The starting design is an antibody Fv that lies against a largely helical face of its target, a GYD family protein.

Target sequence: MPHYVALLNWTEQGIRSVKETVKRAENAKAMARKLGGKLDVWYTMGKHDIVSIIEMPSDEAYNKFAVWLGSQGNVRTTTLKAWPQEEMSKIIDGLP

Starting design: VH: EVQLQQSGAELVKAGASVKLSCPASGLSFTDDEIHWVKQRPEQGLEWIGRIKPKNGDTKFDPKFQGKATITADTSSNTAYLQLSSLTSEDTAVYYCARVDDALNVYWGQGTTLTVSS VL: DIQMTQSSSSFSVSLGDRVTITCKATEDVQGMVAWYQQKPGSAPRLLISGALILETGVPSRFSGSGSGKDYTLSITSLQTEDVATYYCQQYNGDVRTFGGGTKLEIK

The two are predicted to dock like this:
């Protein structure tokens, strides 16, 4: 199953209503499951406000999730497609 | 399409109580919820409440506090709606719906309750 | 409790119309809005979850939009089988609430 790392920053709206963030995260986890995936949420200190590890059945499903999340107006997303170590090992084994 | 088989129509006298059933397999093994919805003749949908059968946790719309009781029996995989002190305002179709943790919804066919004087 | 208001109780419509049904919440419901279709004598059918996500088997002429307190169901090119009553429901909290419903009637 494809993996993604989402680097999230609160919008002005998102930070002004930050007391809702845990509830927003639970809603997001439910929506990820609706789209066939799984969402893990970490609140971070530094350049980004939230880092999420996301599994989705396809890039299309991930993009639906990301668009839905952005549509709420509380975060902006930078996406990194990611490979667990075991999957990266298979890629390395395929090198000439 | 109907996915849950609710109990059959009920005719009950005013002042009595009634217990409606909603069989749903697998209630003890999931975080799924069973919800109950009322629809009076030619009226809109009213959410009554829900139960989490795994731990028995319930929530109700305040309008139904004291009127409605929701229970679940995980050994028989059946949820129940009990309505007390019936009046003509309780004449309605009562739907159950199973809601899974991915927010999929599986509706029953509805049970018609008629309250006679 | 969060109340959901559908601004119109009914619309007179013609086949092929674009139909827009609106629903307003009394507080922010974070996109946790479902849209249901109900035909007489039948249980409601879930069309849209999360305000935007079309359920499997629902025709692509249906779409949902909105955020915060304001949500919309749209039907492009109305078909005969789309004549029904439509309800929004918020599920942001443990207490869910339906809108009053909007009935589509053929002109």
């Amino acid at each position: 199953m494809p993996h993604y790392v989402a680097l999230l920053n609160w919008t002005e709206q998102g930070i002004r209503s930050v007391k809702e963030t845990v509830k927003r995260a639970e809603n997001a986890k439910a929506m990820a499951r609706k789209l066939g995936g799984k969402l893990d949420v970490w609140y971070t200190m530094g350049k980004h406000d939230i880092v999420s590890i996301i599994e989705m059945p396809s890039d299309e499903a991930y993009n639906k999730f990301a668009v839905w999340l952005g549509s709420q107006g509380n975060v902006r997303t930078t996406t990194l497609k990611a490979w667990p170590q075991e999957e990266m090992s298979k890629i390395i084994d395929g090198l000439p | 399409e109907v996915q849950l088989q609710q109990s059959g129509a009920e005719l009950v006298k005013a002042g009595a109580s009634v217990k409606l059933s909603c069989p749903a397999s697998g209630l003890s093994f999931t975080d799924d919820e069973i919800h109950w919805v009322k629809q009076r003749p030619e009226q809109g949908l009213e959410w009554i409440g829900r139960i989490k059968p795994k731990n028995g946790d319930t929530k109700f719309d305040p309008k139904f506090q004291g009127k409605a009781t929701i229970t679940a029996d995980t050994s028989s995989n059946t949820a129940y709606l009990q309505l007390s002190s019936l009046t003509s305002e309780d004449t309605a179709v009562y739907y159950c719906a199973r809601v899974d943790d991915a927010l999929n919804v599986y509706w029953g066919q509805g049970t018609t309750l008629t309250v006679s004087s | 409790d969060i109340q959901m208001t559908q601004s119109s109780s009914s619309f007179s419509v013609s086949l092929g119309d674009r139909v827009t049904i609106t629903c307003k919440a009394t507080e922010d419901v974070q996109g946790m809005v479902a849209w249901y279709q109900q035909k007489p004598g039948s249980a409601p059918r879930l069309l849209i979850s999360g305000a935007l996500i079309l359920e499997t088997g629902v025709p692509s002429r249906f779409s949902g939009s909105g955020s915060g307190k304001d949500y919309t169901l749209s039907i492009t090119s109305l078909q005969t089988e789309d004549v029904a009553t439509y309800y929004c429901q918020q599920y942001n909290g443990d207490v869910r609430t339906f809108g009053g419903g909007t009935k589509l009637e053929i002109k």

All structures and binding outcomes here are predictions from a modelled interface, not measurements. Residues are numbered sequentially along each chain.

Heavy-chain CDR-H3 meets target A30, R33 and K34. On the light chain, CDR-L1 reaches target R24, N27, M31 and Q72, CDR-L2 covers target M31, K34, L35 and W68, and CDR-L3 hydrogen-bonds to target K23 and N27.

The first step, heavy-chain N104F, scores far below the start. N104 hydrogen-bonds to target K34, which a phenylalanine side chain cannot do, and the model finds no reliable placement for the variant.

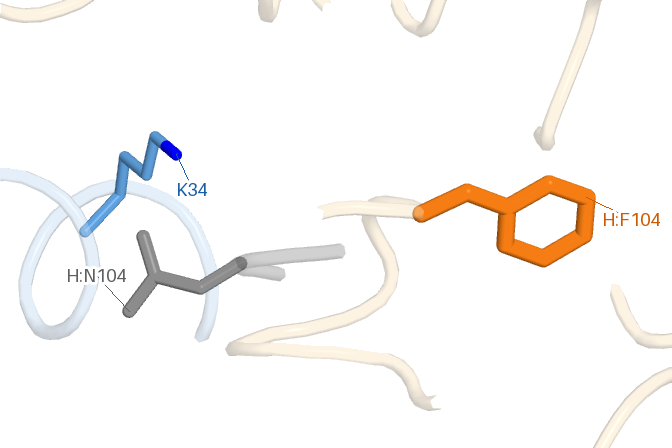
Heavy-chain N104F is overlaid on the earlier pose near target K34, with the old side chain gray, the new orange and the target blue. Only one of the repeated predictions is pictured each time, with dashes for its possible hydrogen bonds; the description keeps to bonds found in a majority of the models.

Heavy-chain A102V+L103F with light-chain S49F underperforms in silico. V102 keeps the contact with target R33, position 103 shifts from target A30 to K34, and framework F49 rests against target M31, K34 and L35. The added contacts do not explain the decline.

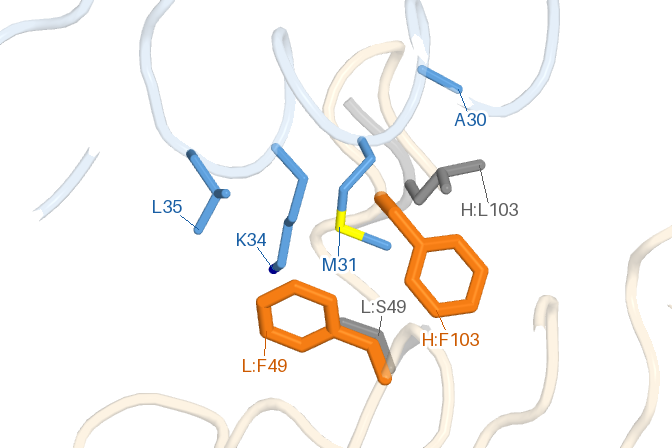
Heavy-chain L103F and light-chain S49F appear with target A30, M31, K34 and L35.

Heavy-chain L103F with light-chain G50K is predicted to be very damaging. The original residues touch target A30 and W68 respectively, whereas the variant's pose is uncertain. Crowding, or a positive charge near target K34, may be responsible.

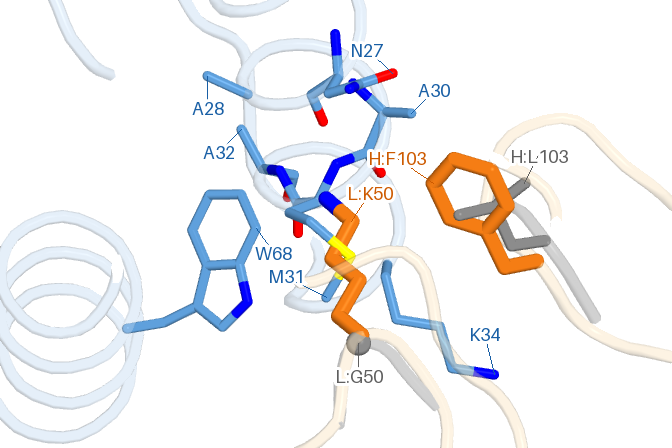
Heavy-chain L103F and light-chain G50K are overlaid on the earlier pose near target A30, K34 and W68.

Heavy-chain D101R with light-chain E55K is much less likely to bind, by the model. D101 contacts target R33, and E55 forms a salt bridge with target K34. Reversing both charges plausibly causes repulsion, and no dependable pose emerges.

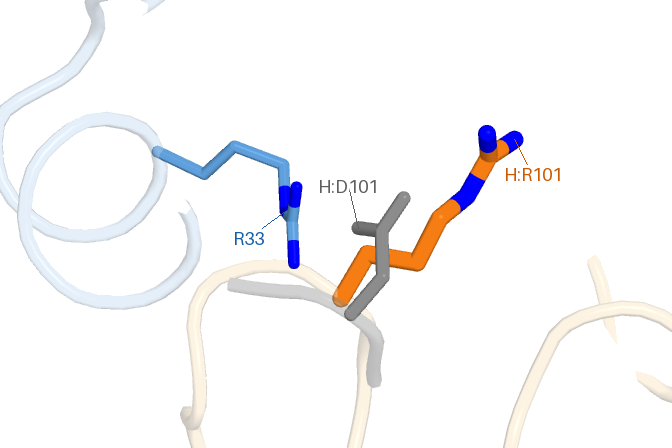
Heavy-chain D101R is overlaid on the earlier pose beside target R33.

Heavy-chain D101Y alone scores below the start. Tyrosine still leans on target R33, but the backbone hydrogen bond and the complementary charge are gone, and either loss could matter.

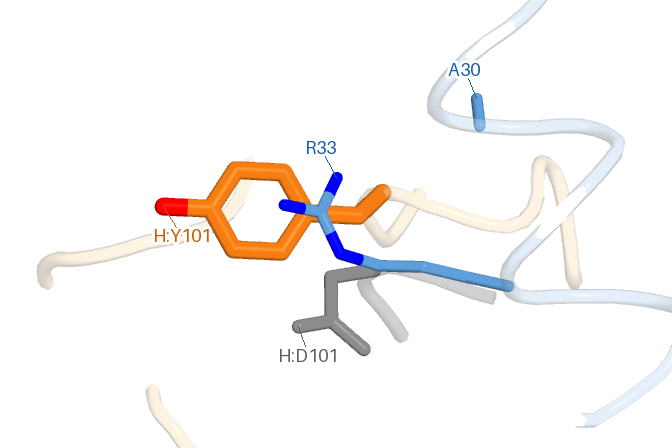
Heavy-chain D101Y is shown with target A30 and R33.

Light-chain G31N+G50F scores about level with the start, which remains the running best. N31 hydrogen-bonds to target Q72, as the glycine backbone did, while F50 trades a backbone bond to target W68 for packing against A30, M31 and K34. Losses elsewhere, including light-chain L52 against target W68, may offset that packing.

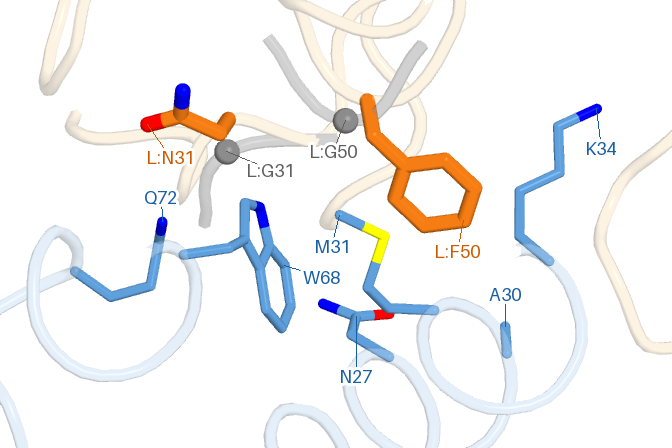
Light-chain G31N+G50F appears with target A30, M31, K34, W68 and Q72.

With heavy-chain A102I and light-chain Q30Y+M32L, predicted binding is far weaker. The original residues contact target R33, R24, N27 and M31, including a hydrogen bond from Q30 to target N27. The replacements cannot be placed reliably, so the cause stays open.

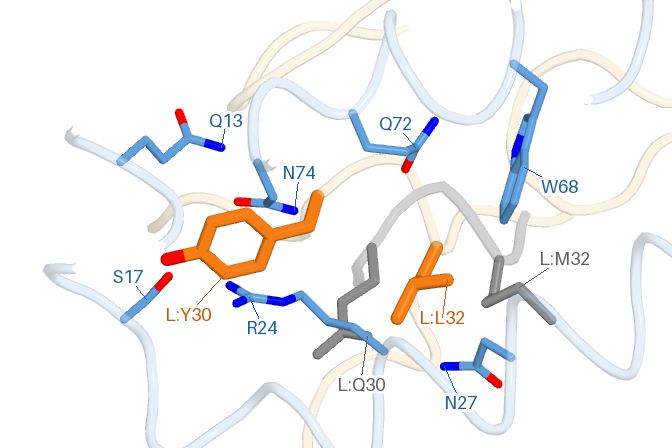
Light-chain Q30Y+M32L is drawn with target R24, N27, W68 and Q72.

Light-chain G50L+E55G underperforms badly in silico. Glycine cannot keep the salt bridge to target K34, and the pose is unresolved. Since position 50 has already accommodated phenylalanine, the missing acid is the likelier cause, though it is not tested alone.

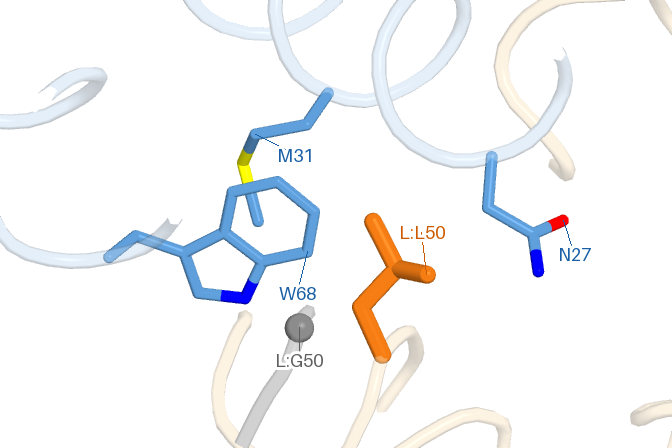
Light-chain G50L is shown near target N27, M31 and W68.

Heavy-chain D101E with light-chain E55D is predicted to be advantageous and becomes the running best. One acid lengthens and the other shortens, yet they keep their respective target partners, R33 and K34. Heavy-chain L103 gains packing against target M31 and K34, and light-chain S49 against K34, suggesting a closer fit.

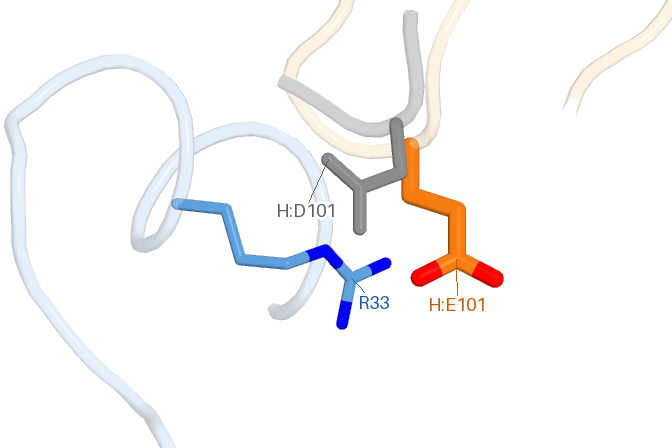
Heavy-chain D101E appears beside target R33.

Heavy-chain L103S with light-chain M32S+I53L scores far below the new running best. The original side chains cover target N27, A30, M31, K34 and W68. Two serines probably remove too much nonpolar surface, though the model offers no trustworthy pose to check.

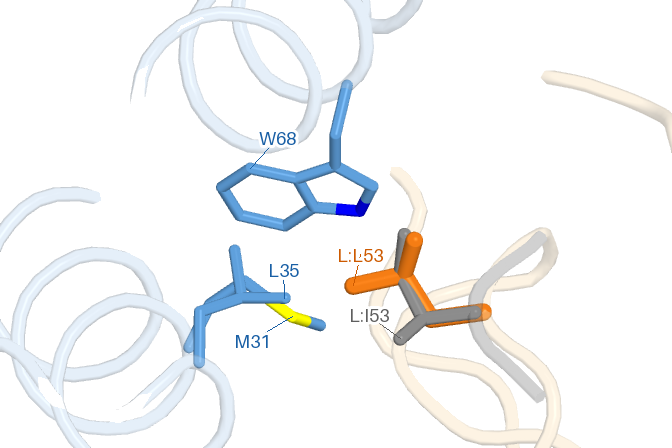
Light-chain I53L is drawn with target M31, L35 and W68.

Heavy-chain V99E with light-chain N92Y+R96Y outperforms the running best in silico, and all three changes carry forward. In CDR-L3, Y92 keeps the backbone bond to target K23, adds a hydrogen bond to target E20, and lies against both. That makes it the visible candidate, but positions 99 and 96, which lack steady target contacts, could help indirectly.

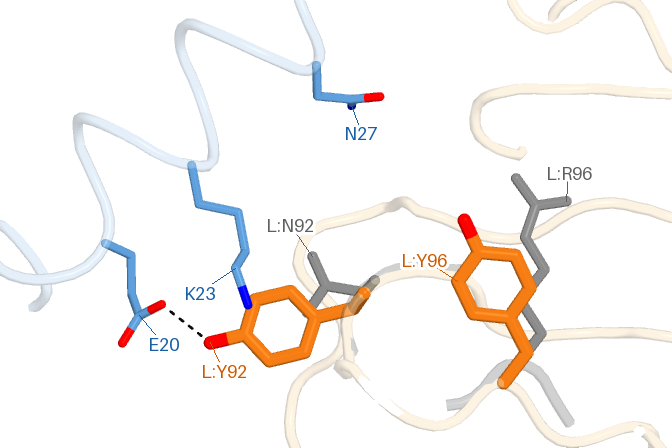
Light-chain N92Y+R96Y appears with target E20, K23 and N27.

Light-chain Q30F+G31N+Y92S makes predicted binding much weaker. Q30 rests on target E20, which F30 only grazes, while N31 hydrogen-bonds to target S71. S92 keeps the backbone bond to target K23 but loses the tyrosine's other contacts, so a loosened hold around E20 is a plausible cause.

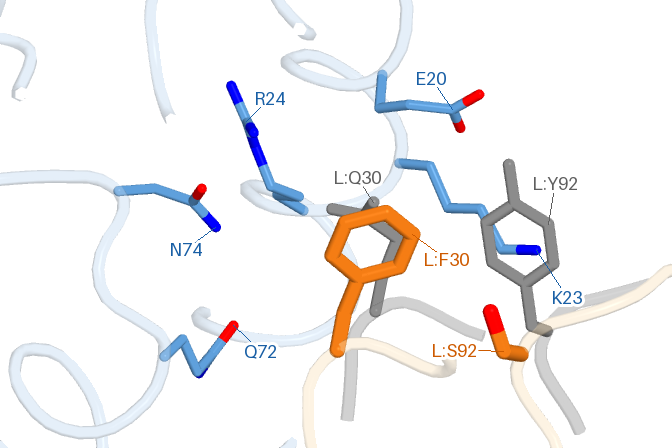
Light-chain Q30F+Y92S is shown with target E20, K23, Q72 and N74.

Light-chain G31I+S49L+L52N is far less likely to bind, by the model. G31 lies near target Q72, S49 against K34 and L52 against W68, but the variant has no settled pose. Enlarging two small residues and making the leucine polar could each disturb the fit.

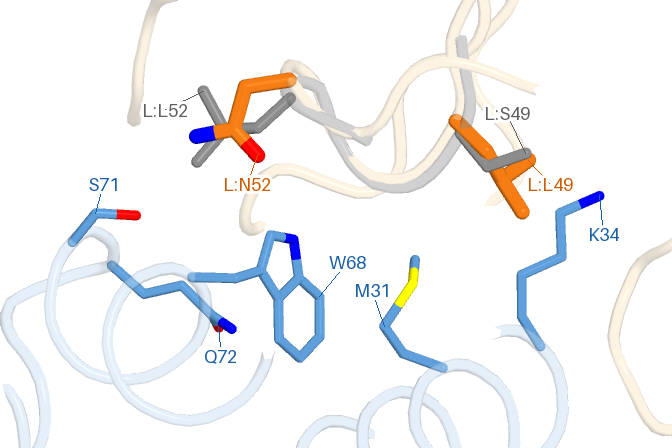
Light-chain S49L+L52N appears with target M31, K34 and W68.

Heavy-chain L103W with light-chain L52N+I53V is predicted to be severely damaging. Tryptophan extends the reach of position 103 to target N27 and W68, but N52 only brushes W68, and V53 loses target K64 and W68. The larger ring apparently cannot replace the CDR-L2 packing, or may itself disrupt it.

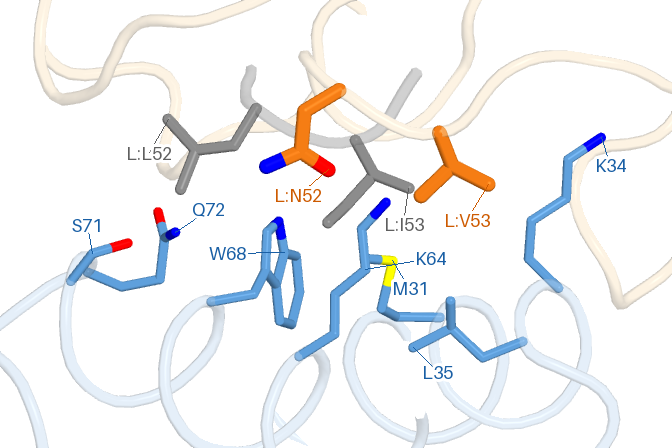
Light-chain L52N+I53V is drawn with target M31, L35, K64 and W68.

Heavy-chain L103N alone scores far below the running best. Leucine sits against target A30 and M31, whereas the similarly sized but polar asparagine makes only glancing contacts. This isolated change suggests that the patch needs a nonpolar partner.

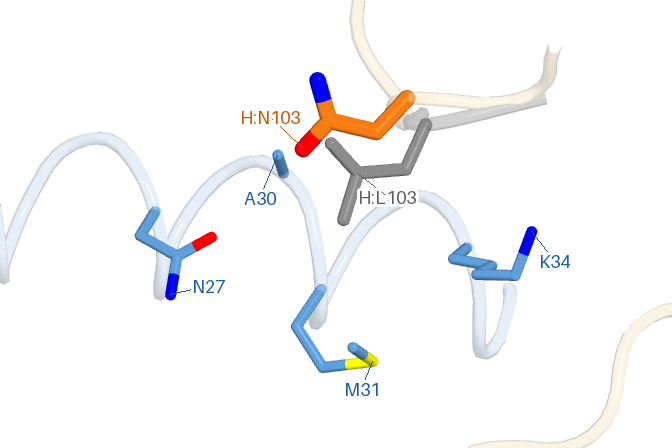
Heavy-chain L103N appears with target N27, A30, M31 and K34.

With light-chain Y91S, predicted binding is stronger, and the change joins the running best. Tyrosine only skims target N27, and serine makes no steady contact. Light-chain Q30 and G31 gain hydrogen bonds to target Q72, and light-chain M32 moves from target K23 to W68. Although some other contacts are lost, removing the ring may let CDR-L1 settle.

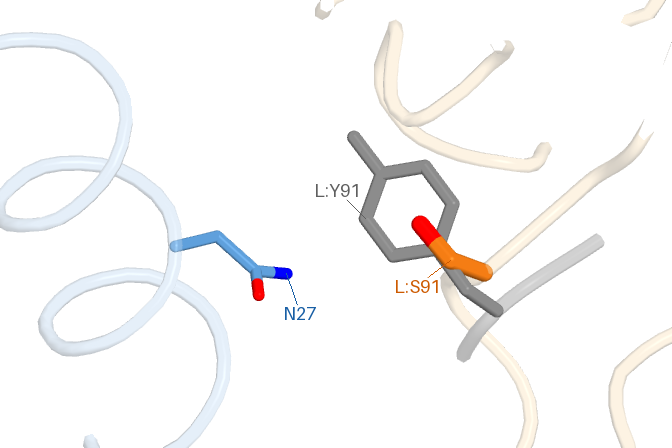
Light-chain Y91S is shown near target N27.

Heavy-chain E101D is predicted to be tolerated, scoring about the same, and the running best keeps E101. Aspartate retains the backbone bond and packing with target R33 and adds a salt bridge. Either acid seems to serve, hinting that light-chain E55D mattered more in the earlier paired step.

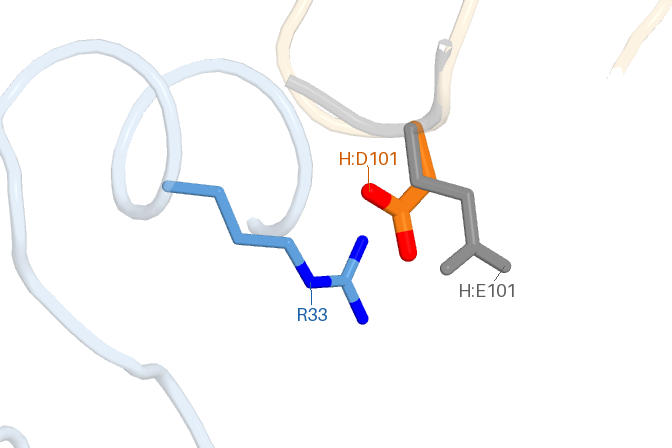
Heavy-chain E101D appears beside target R33.

Light-chain G50D+I53V+Y92G greatly underperforms in silico. It puts a charge near target W68, shortens a side chain covering target M31 and L35, and removes the ring that reaches target E20. With no reliable pose, the contacts cannot apportion the damage.

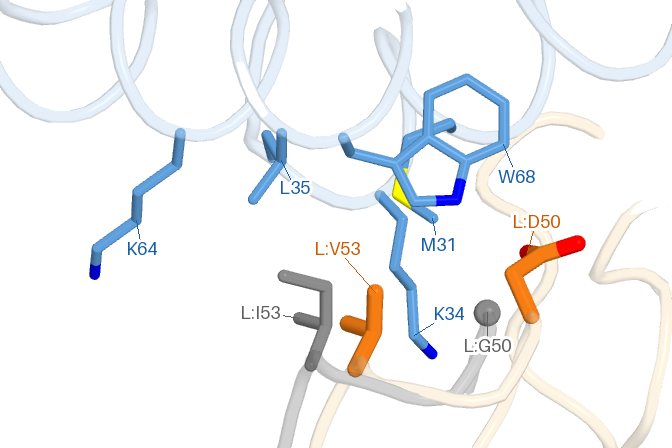
Light-chain G50D+I53V is drawn with target M31, K34, L35 and W68.

The overall best design carries heavy-chain V99E+D101E and light-chain E55D+Y91S+N92Y+R96Y. Its predicted binding is far stronger than the start's, and its interface is modelled with confidence.

Final design: VH: EVQLQQSGAELVKAGASVKLSCPASGLSFTDDEIHWVKQRPEQGLEWIGRIKPKNGDTKFDPKFQGKATITADTSSNTAYLQLSSLTSEDTAVYYCAREDEALNVYWGQGTTLTVSS VL: DIQMTQSSSSFSVSLGDRVTITCKATEDVQGMVAWYQQKPGSAPRLLISGALILDTGVPSRFSGSGSGKDYTLSITSLQTEDVATYYCQQSYGDVYTFGGGTKLEIK

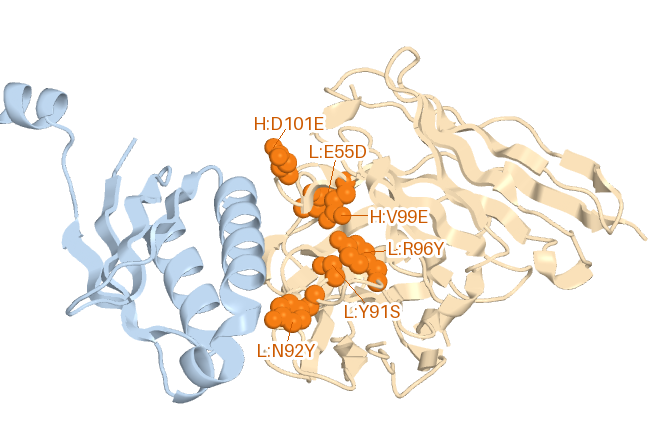
The whole final complex shows the target in pale blue, the binder in pale orange and the changed side chains as orange spheres.

The predictions favor a binder that answers target R33 and K34 with acidic and polar residues: either acid at heavy-chain 101, asparagine at heavy-chain 104 and aspartate at light-chain 55. Over target A30, M31, L35 and W68, they favor medium-sized nonpolar side chains, most clearly heavy-chain L103 and, judging from combined changes, light-chain M32, L52 and I53. In light-chain CDR-L3, they prefer a small residue at 91 beside a tyrosine at 92 that reaches target E20 and K23.

They argue against removing or reversing the acids, making the nonpolar contacts polar, or putting aromatic rings at heavy-chain 101, 103 or 104. Glycine is the safer choice at light-chain 31 and 50, although G31N+G50F is tolerated.